# Designing a minibinder against phage baseplate assembly protein V

This site on phage baseplate assembly protein V sets hydrophobic β-strands beside loops that mix greasy, polar and charged groups. A binder has to cover the nonpolar surface while leaving the polar groups a partner or access to water. All structures and outcomes here are computed, not measured, with binding assessed by scoring the interfaces of modelled complexes.

Target sequence: MSYAGTDTDRRLGNVISIGRIKAVDPAKGLAQVDMDGPDTDWIPWATARAGGDRTYWCPEVGEQVVVAAPSGELGNAVIIGCLFQDAHPEPADSADTHRTVYADGTVVEYDRAAHAMKIDVSASSGTVTVICKTATVQASESVTIDTPETTCTGNLTVAKSLTMGGGGGSVNITGPVAINGPTLTHNGKEVGSTHTHSGVQSGGSSTGAPN

Starting design, a helical minibinder of 94 residues: GLNYTKEEMLRIIRDILEGARENLARLRADYRKYKAEGNEEKLREVRLGARAIRVALEYLERKAAEYPGDPEARRLMRGIKRLQRELERFFREI

The two are predicted to dock like this:
Amino acid sequence: MSYAGTDTDRRLGNVISIGRIKAVDPAKGLAQVDMDGPDTDWIPWATARAGGDRTYWCPEVGEQVVVAAPSGELGNAVIIGCLFQDAHPEPADSADTHRTVYADGTVVEYDRAAHAMKIDVSASSGTVTVICKTATVQASESVTIDTPETTCTGNLTVAKSLTMGGGGGSVNITGPVAINGPTLTHNGKEVGSTHTHSGVQSGGSSTGAPN
Amino acid sequence: GLNYTKEEMLRIIRDILEGARENLARLRADYRKYKAEGNEEKLREVRLGARAIRVALEYLERKAAEYPGDPEARRLMRGIKRLQRELERFFREI
């Protein structure tokens, strides 16, 4: 029985094939795929957008992928999607979750059942940077900034109250200070514009009023 | 990357759609064979192949949608949707 029939059947059956990434060329957006039978040459992967708006997420060696080869010709093949595998299983188990897990443990997620958005880069001590013309945070109940260090390089306006609690800190001010309220107190004593002194009598010494 | 004209992309979509149709038919035959044999490893491969066809059809749907006014693209979209329904029926059987 001739090999030609078997080879033709494999070619026709390989328009859509499954393989594993063998090598990547991140700079050119190409990868080689190890498939049952021949390996592909350097072929592109499909991305969500590929115009002026475009996405980039390089596949990794060992990733299970789906390859489409028009007319079975691997030279014109494209990586058109990915399939989970036991070594890289589904990162979630709910239809309500849109979750991305990175190999370093970073998680980006929206859970529509809990109504919760999460960005967690802490697994590798990661960073988050926001660069924009304007930024607005509107929370109906609260915002918490939990960090040993906070810096405002520009002006700060607080519409209501500022409270510094606990011990171990201080307030250092360089420049003029204007205080426009009924009192300025230190340990319960008025030291502002309405303070007084008792027990005084006439003589060569006196206290002046603040200017 | 690859620069395809509309006519080239539509031909590629058609070729992959025909290949997907043939692959599904083969998977149905393979499923019947391996189910009768009790070959669990091969049944697992059939299910994986069905998932690969689903990925391919989703890709084709996105590509055909790039040409919404084109009569051939609309014809291919109808074929894609038909095969998607056939594939989902197959998933319910396996």

At the start, the binder's second helix lays Leu48, Ala52, Val55, Ala56 and Tyr59 across the target's strands. Its first helix meets mainly loops, through Ile12, Asp15, Ile16 and Arg26. Each round mutates the working design, meaning the best one so far, and is compared with it. Mutations are always in the binder.

## Round 1: Glu58Ala and Lys81Arg

Glu58Ala with Lys81Arg gives a large predicted loss. Neither Glu58 in helix 2 nor Lys81 in helix 3 has a steady contact with the target, yet the variant cannot be placed on it with confidence. One mutation removes a negative charge and the other keeps a positive one. The contacts do not explain the result.

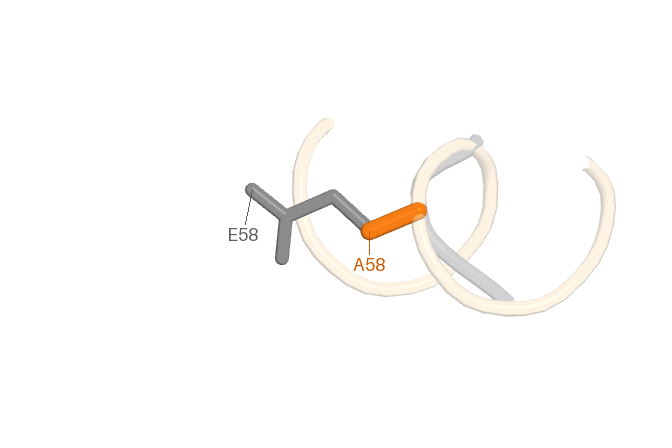
Glu58Ala overlaid on the working design's pose, with the old side chain gray and the new one orange; target residues, blue in other close-ups, are too distant to appear. Dashes in these pictures mark polar contacts in a single prediction; the text goes by what most predictions agree on, which may be fewer bonds.

## Round 2: Val55Pro and Arg62Asn

The variant with Val55Pro and Arg62Asn, both in helix 2, is far inferior by the score. Val55 rests against the target's Val66, Ile80 and Gly81, while Arg62 only grazes that same Ile80. No reliable complex emerges after the change. Proline lacks the backbone NH that a helix uses for hydrogen bonding, so it may distort this one just where it meets the strands.

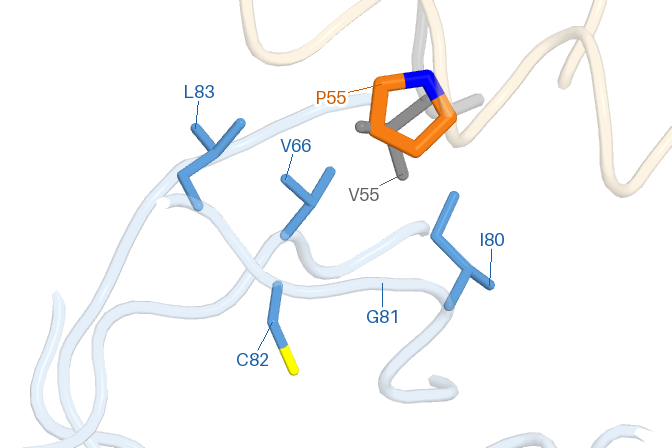
Val55Pro overlaid on the earlier pose, beside target Val66, Ile80 and Gly81.

## Round 3: Arg26Gln and Tyr59Arg

A large predicted loss follows Arg26Gln and Tyr59Arg. In the working design, Arg26 hydrogen-bonds to the backbone of target Gly13, and the Tyr59 ring lies against target Ala46 and Ile80. The variant's placement is uncertain. Glutamine may be too short to reach that backbone, and a charged arginine is probably a poor cover for the nonpolar patch.

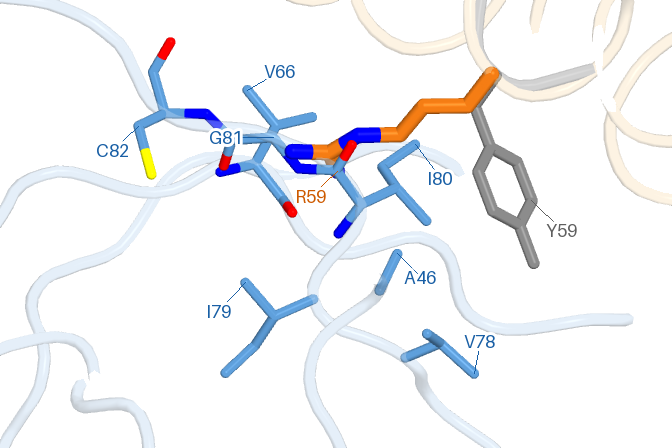
Tyr59Arg superimposed on the earlier pose, near target Ala46, Val66 and Ile80.

## Round 4: Gly19Asn and Tyr59His

Combining Gly19Asn with Tyr59His leaves the design far inferior by the score. Gly19, in helix 1, just brushes target Val15, so asparagine would bring a polar amide up to a hydrophobic side chain. Histidine keeps a ring at position 59, but a smaller one that may suit target Ala46 and Ile80 less well. The modelled complex is too uncertain to check either idea.

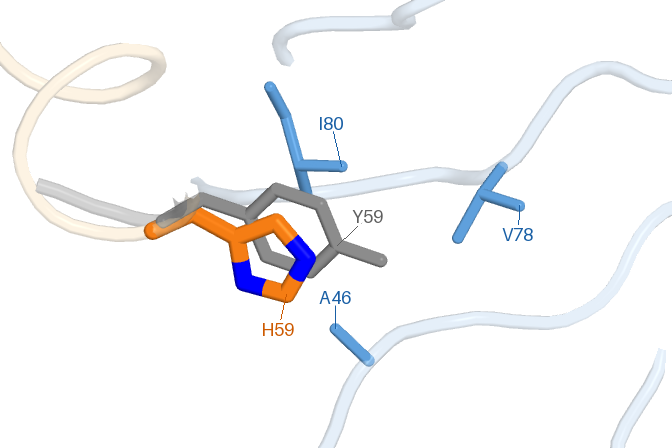
Tyr59His set on the earlier pose, with target Ala46, Val78 and Ile80.

## Round 5: Leu48Tyr and Ala52Ser

Leu48Tyr and Ala52Ser together bring a steep predicted loss. The original residues sit a helical turn apart and share target Ile18, with Leu48 also reaching target Leu83 and Ala52 target Val66. The variant has no dependable binding position. Both mutations add a hydroxyl to a hydrocarbon contact, where shedding water is likely to be costly, and tyrosine adds bulk too.

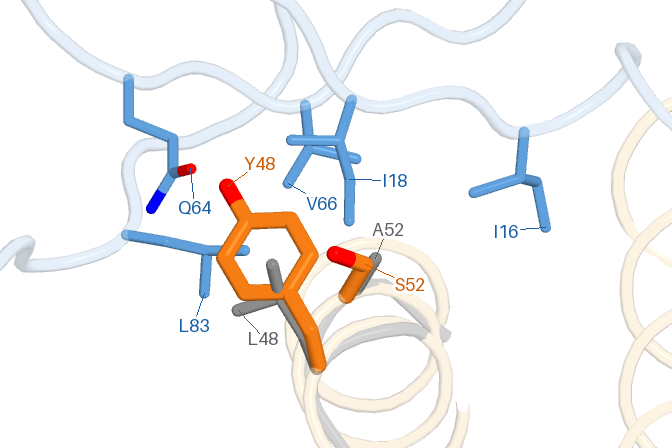
Leu48Tyr and Ala52Ser overlaid on the earlier pose, facing target Ile18, Val66 and Leu83.

## Round 6: Arg26Lys and Ala52Asp

With Arg26Lys and Ala52Asp, the design is far inferior by the score. Lysine keeps the charge of Arg26 but may not reproduce its hydrogen bond to target Gly13. Aspartate looks the likelier culprit, since it would press a carboxylate against target Ile18 and Val66, whose side chains cannot compensate it. The prediction settles on no clear pose.

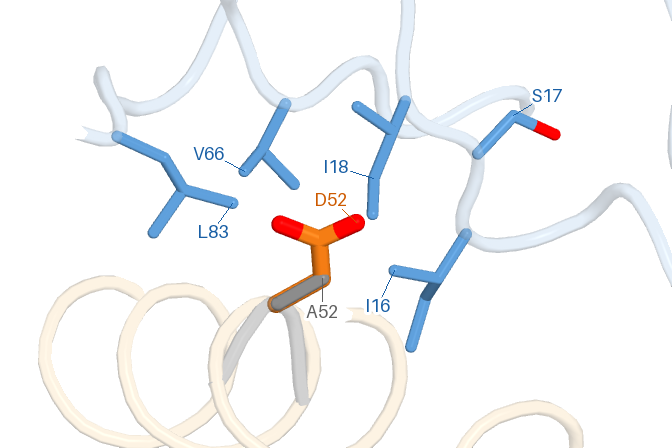
Ala52Asp placed on the earlier pose, among target Ile16, Ile18 and Val66.

## Round 7: Arg26Leu and Tyr59Met

The predicted loss from Arg26Leu and Tyr59Met is large. Leucine's side chain cannot hydrogen-bond to target Gly13, and methionine offers target Ala46 and Ile80 a flexible chain in place of a flat ring. No trustworthy complex is found, which suggests that hydrophobicity alone is not enough for at least one of these positions.

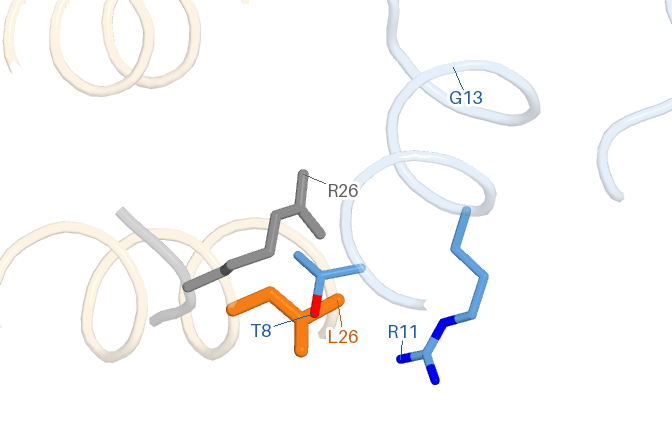
Arg26Leu with target Thr8, Arg11 and Gly13.

## Round 8: Arg26Asn and Ala52Glu

Arg26Asn paired with Ala52Glu is also far inferior by the score, so the starting sequence remains the working design. Asparagine has much less reach toward target Gly13 than arginine. Glutamate would bring both charge and bulk to the spot where alanine's methyl meets target Ile18 and Val66. Either could explain why the variant lacks a well-defined position.

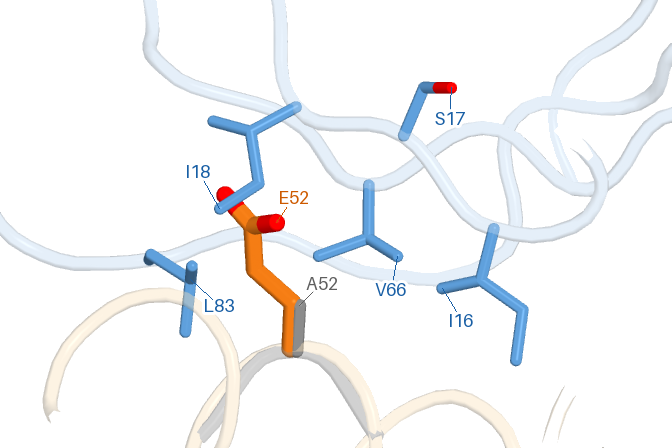
Ala52Glu superimposed on the earlier pose, next to target Ile16, Ile18 and Val66.

## Round 9: Gly19Ala and Gly49Gln

Gly19Ala with Gly49Gln yields a predicted gain, and both enter the working design. Ala19 now packs against target Val15, which glycine only skimmed. In helix 2, Gln49 keeps a faint contact with target Ile18 and adds another with target Thr8. Elsewhere, binder Asp15 loses its hydrogen bond to target Ser71, and binder Ile16 its contact with target Ala68. The added methyl packing may outweigh these losses, and replacing glycines generally steadies helices, but the two mutations' shares cannot be separated.

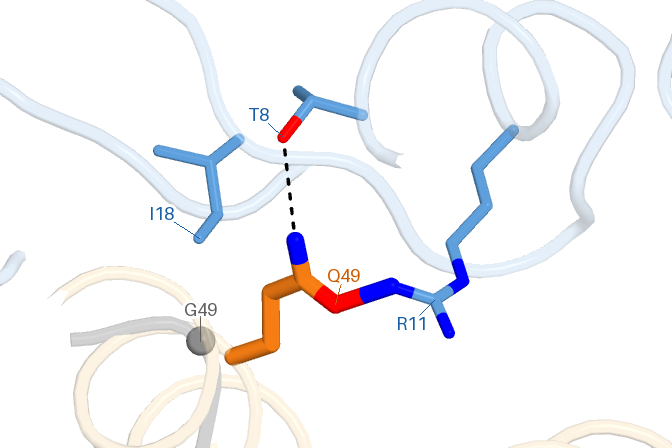
Gly49Gln with target Thr8, Arg11 and Ile18.

## Round 10: Leu2Ile and Ala56Phe

Against the new working design, Leu2Ile and Ala56Phe produce a large predicted loss. Leu2, in the binder's opening loop, has no consistent target contact at this stage, whereas Ala56 sits directly on target Ile16. The variant cannot be positioned reliably. A phenyl ring matches the nonpolar surface chemically, but probably needs more room than exists beneath the helix.

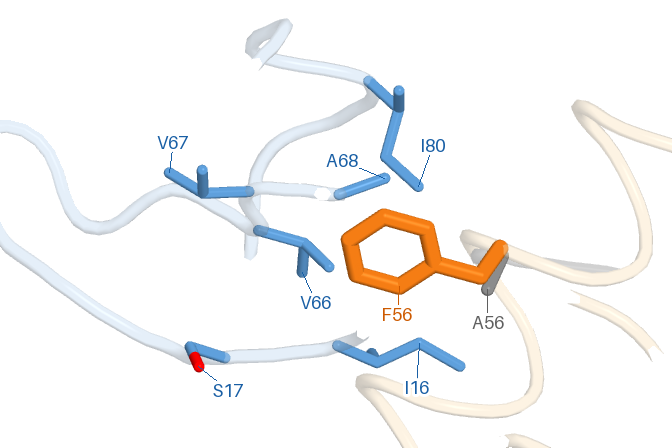
Ala56Phe overlaid on the earlier pose, amid target Ile16, Val66, Ala68 and Ile80.

## Round 11: Ala52Leu and Val55Ala

By the score, Ala52Leu with Val55Ala is far inferior. Leucine would crowd the space that Ala52 fills against target Ile18 and Val66, while alanine would cover less of target Val66, Ile80 and Gly81 than Val55 does. No convincing pose results. Both mutations are nonpolar, so shape seems to matter here as well as chemistry.

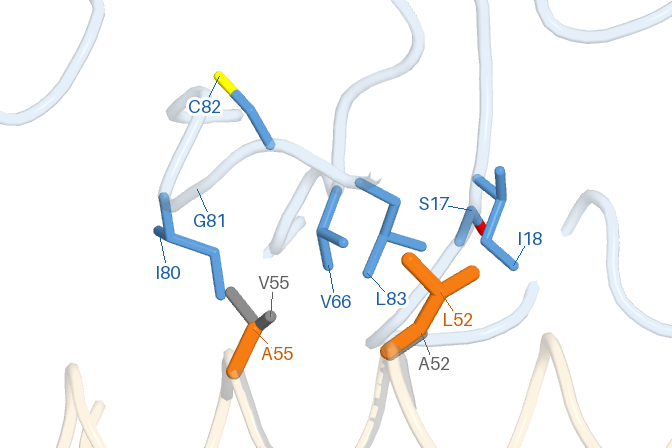
Ala52Leu and Val55Ala set on the earlier pose, over target Ile18, Val66, Ile80 and Gly81.

## Round 12: Leu48His and Gln49Met

Leu48His and Gln49Met lead to a heavy predicted loss. His48 still meets target Ile18, as leucine did, while Met49 trades light contacts with target Thr8 and Ile18 for packing against target Tyr3. The binder shifts, and its Ile16 comes away from target Val15. The more polar histidine may be a poorer partner for isoleucine, or methionine may favor the displaced arrangement.

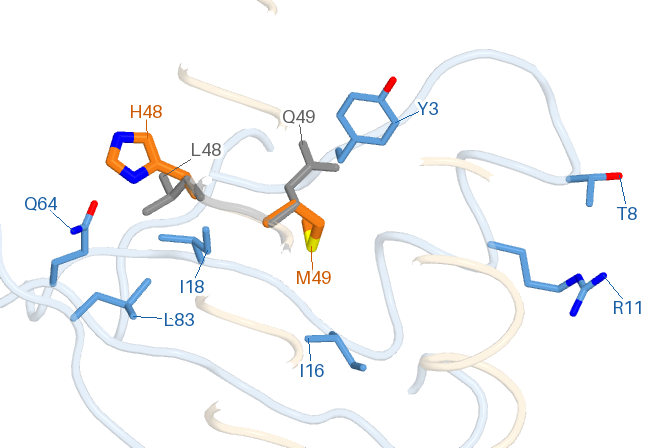
Leu48His and Gln49Met with target Tyr3, Thr8, Ile18 and Leu83.

## Round 13: Tyr34Glu and Val55Asn

The design carrying Tyr34Glu and Val55Asn is far inferior by the score. Tyr34, in helix 1, hydrogen-bonds to target Asp7, which a glutamate would be expected to repel. Asparagine is close to valine in size, but would put an amide against target Val66 and Ile80. Where this variant sits on the target is unresolved.

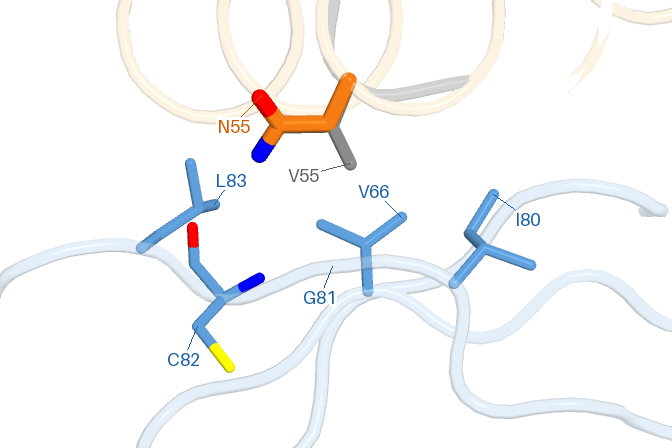
Val55Asn placed on the earlier pose, beside target Val66, Ile80 and Gly81.

## Round 14: Leu2Arg and Asn23Ala

The pair Leu2Arg and Asn23Ala is superior by the score and is carried forward. Arg2 lightly touches target Lys28, where leucine had no steady partner. In helix 1, position 23 swaps a glancing contact with target Ile16 for one with target Leu12, and binder Asp15 regains its hydrogen bond to target Ser71. Alanine favors helices and may suit these nonpolar neighbors better than asparagine, though such faint contacts explain little.

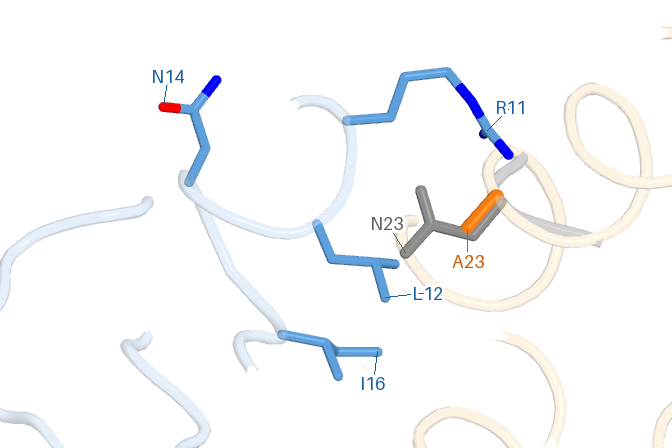
Asn23Ala with target Arg11, Leu12, Asn14 and Ile16.

## Round 15: Asp15Glu and Val46Ile

A predicted gain comes with Asp15Glu and Val46Ile, and both are kept. Asp15 already hydrogen-bonds to target Ser71; Glu15, a methylene longer, bonds to both its side chain and its backbone. In helix 2, Ile46 leans on target Arg11, where valine made no steady contact. Binder Arg26 also gains a hydrogen bond to that arginine's backbone, binder Asp30 packs against it, and binder Ala23 settles onto target Leu12. Extra reach at either mutated position may help seat the binder on these loops.

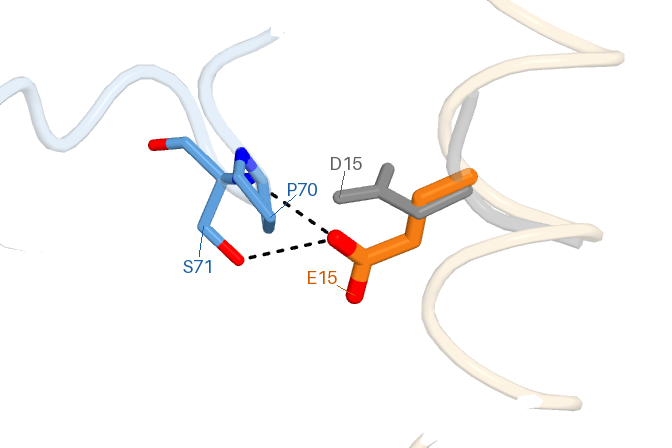
Asp15Glu with target Pro70 and Ser71.

## The resulting design

The best design is the one from round 15, which is far superior to the start by the score and has a confidently predicted interface. It carries Leu2Arg, Asp15Glu, Gly19Ala, Asn23Ala, Val46Ile and Gly49Gln.

Final sequence: GRNYTKEEMLRIIREILEAAREALARLRADYRKYKAEGNEEKLREIRLQARAIRVALEYLERKAAEYPGDPEARRLMRGIKRLQRELERFFREI

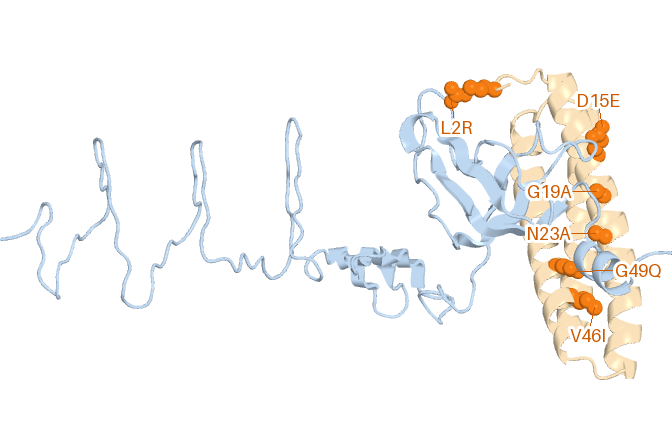
The whole final complex, with the target pale blue, the binder pale orange and the side chains that differ from the start as orange spheres.

## What this target wants from a binder

The predictions favor a closely fitted hydrophobic face on helix 2. Leu48 covers target Ile18, the small Ala52 and Ala56 lie on target Ile18, Val66 and Ile16, Val55 fits over target Val66, Ile80 and Gly81, and the Tyr59 ring covers target Ala46 and Ile80. Mutations always come in pairs here, so preferences at single positions are inferences.

On the loops, the models favor nonpolar contacts from Ile12 to target Pro70, from Ile16 and Ala19 to target Val15, and from Ala23 and Ile53 to target Leu12. Polar groups are best met with enough reach, as Glu15 meets target Ser71. Target Arg11 ends up as a hub, with hydrogen bonds from binder Arg26 and Gln49, a salt bridge with Asp30, and packing from Leu27 and Ile46.

The predictions disfavor added polarity or charge on the face covering the strands, extra bulk at binder positions 52 and 56, and proline or a smaller side chain at 55. Every variant that replaces Arg26 or Tyr59 also shows a large predicted loss. The predicted gains come from leaving that core intact and making modest changes around it.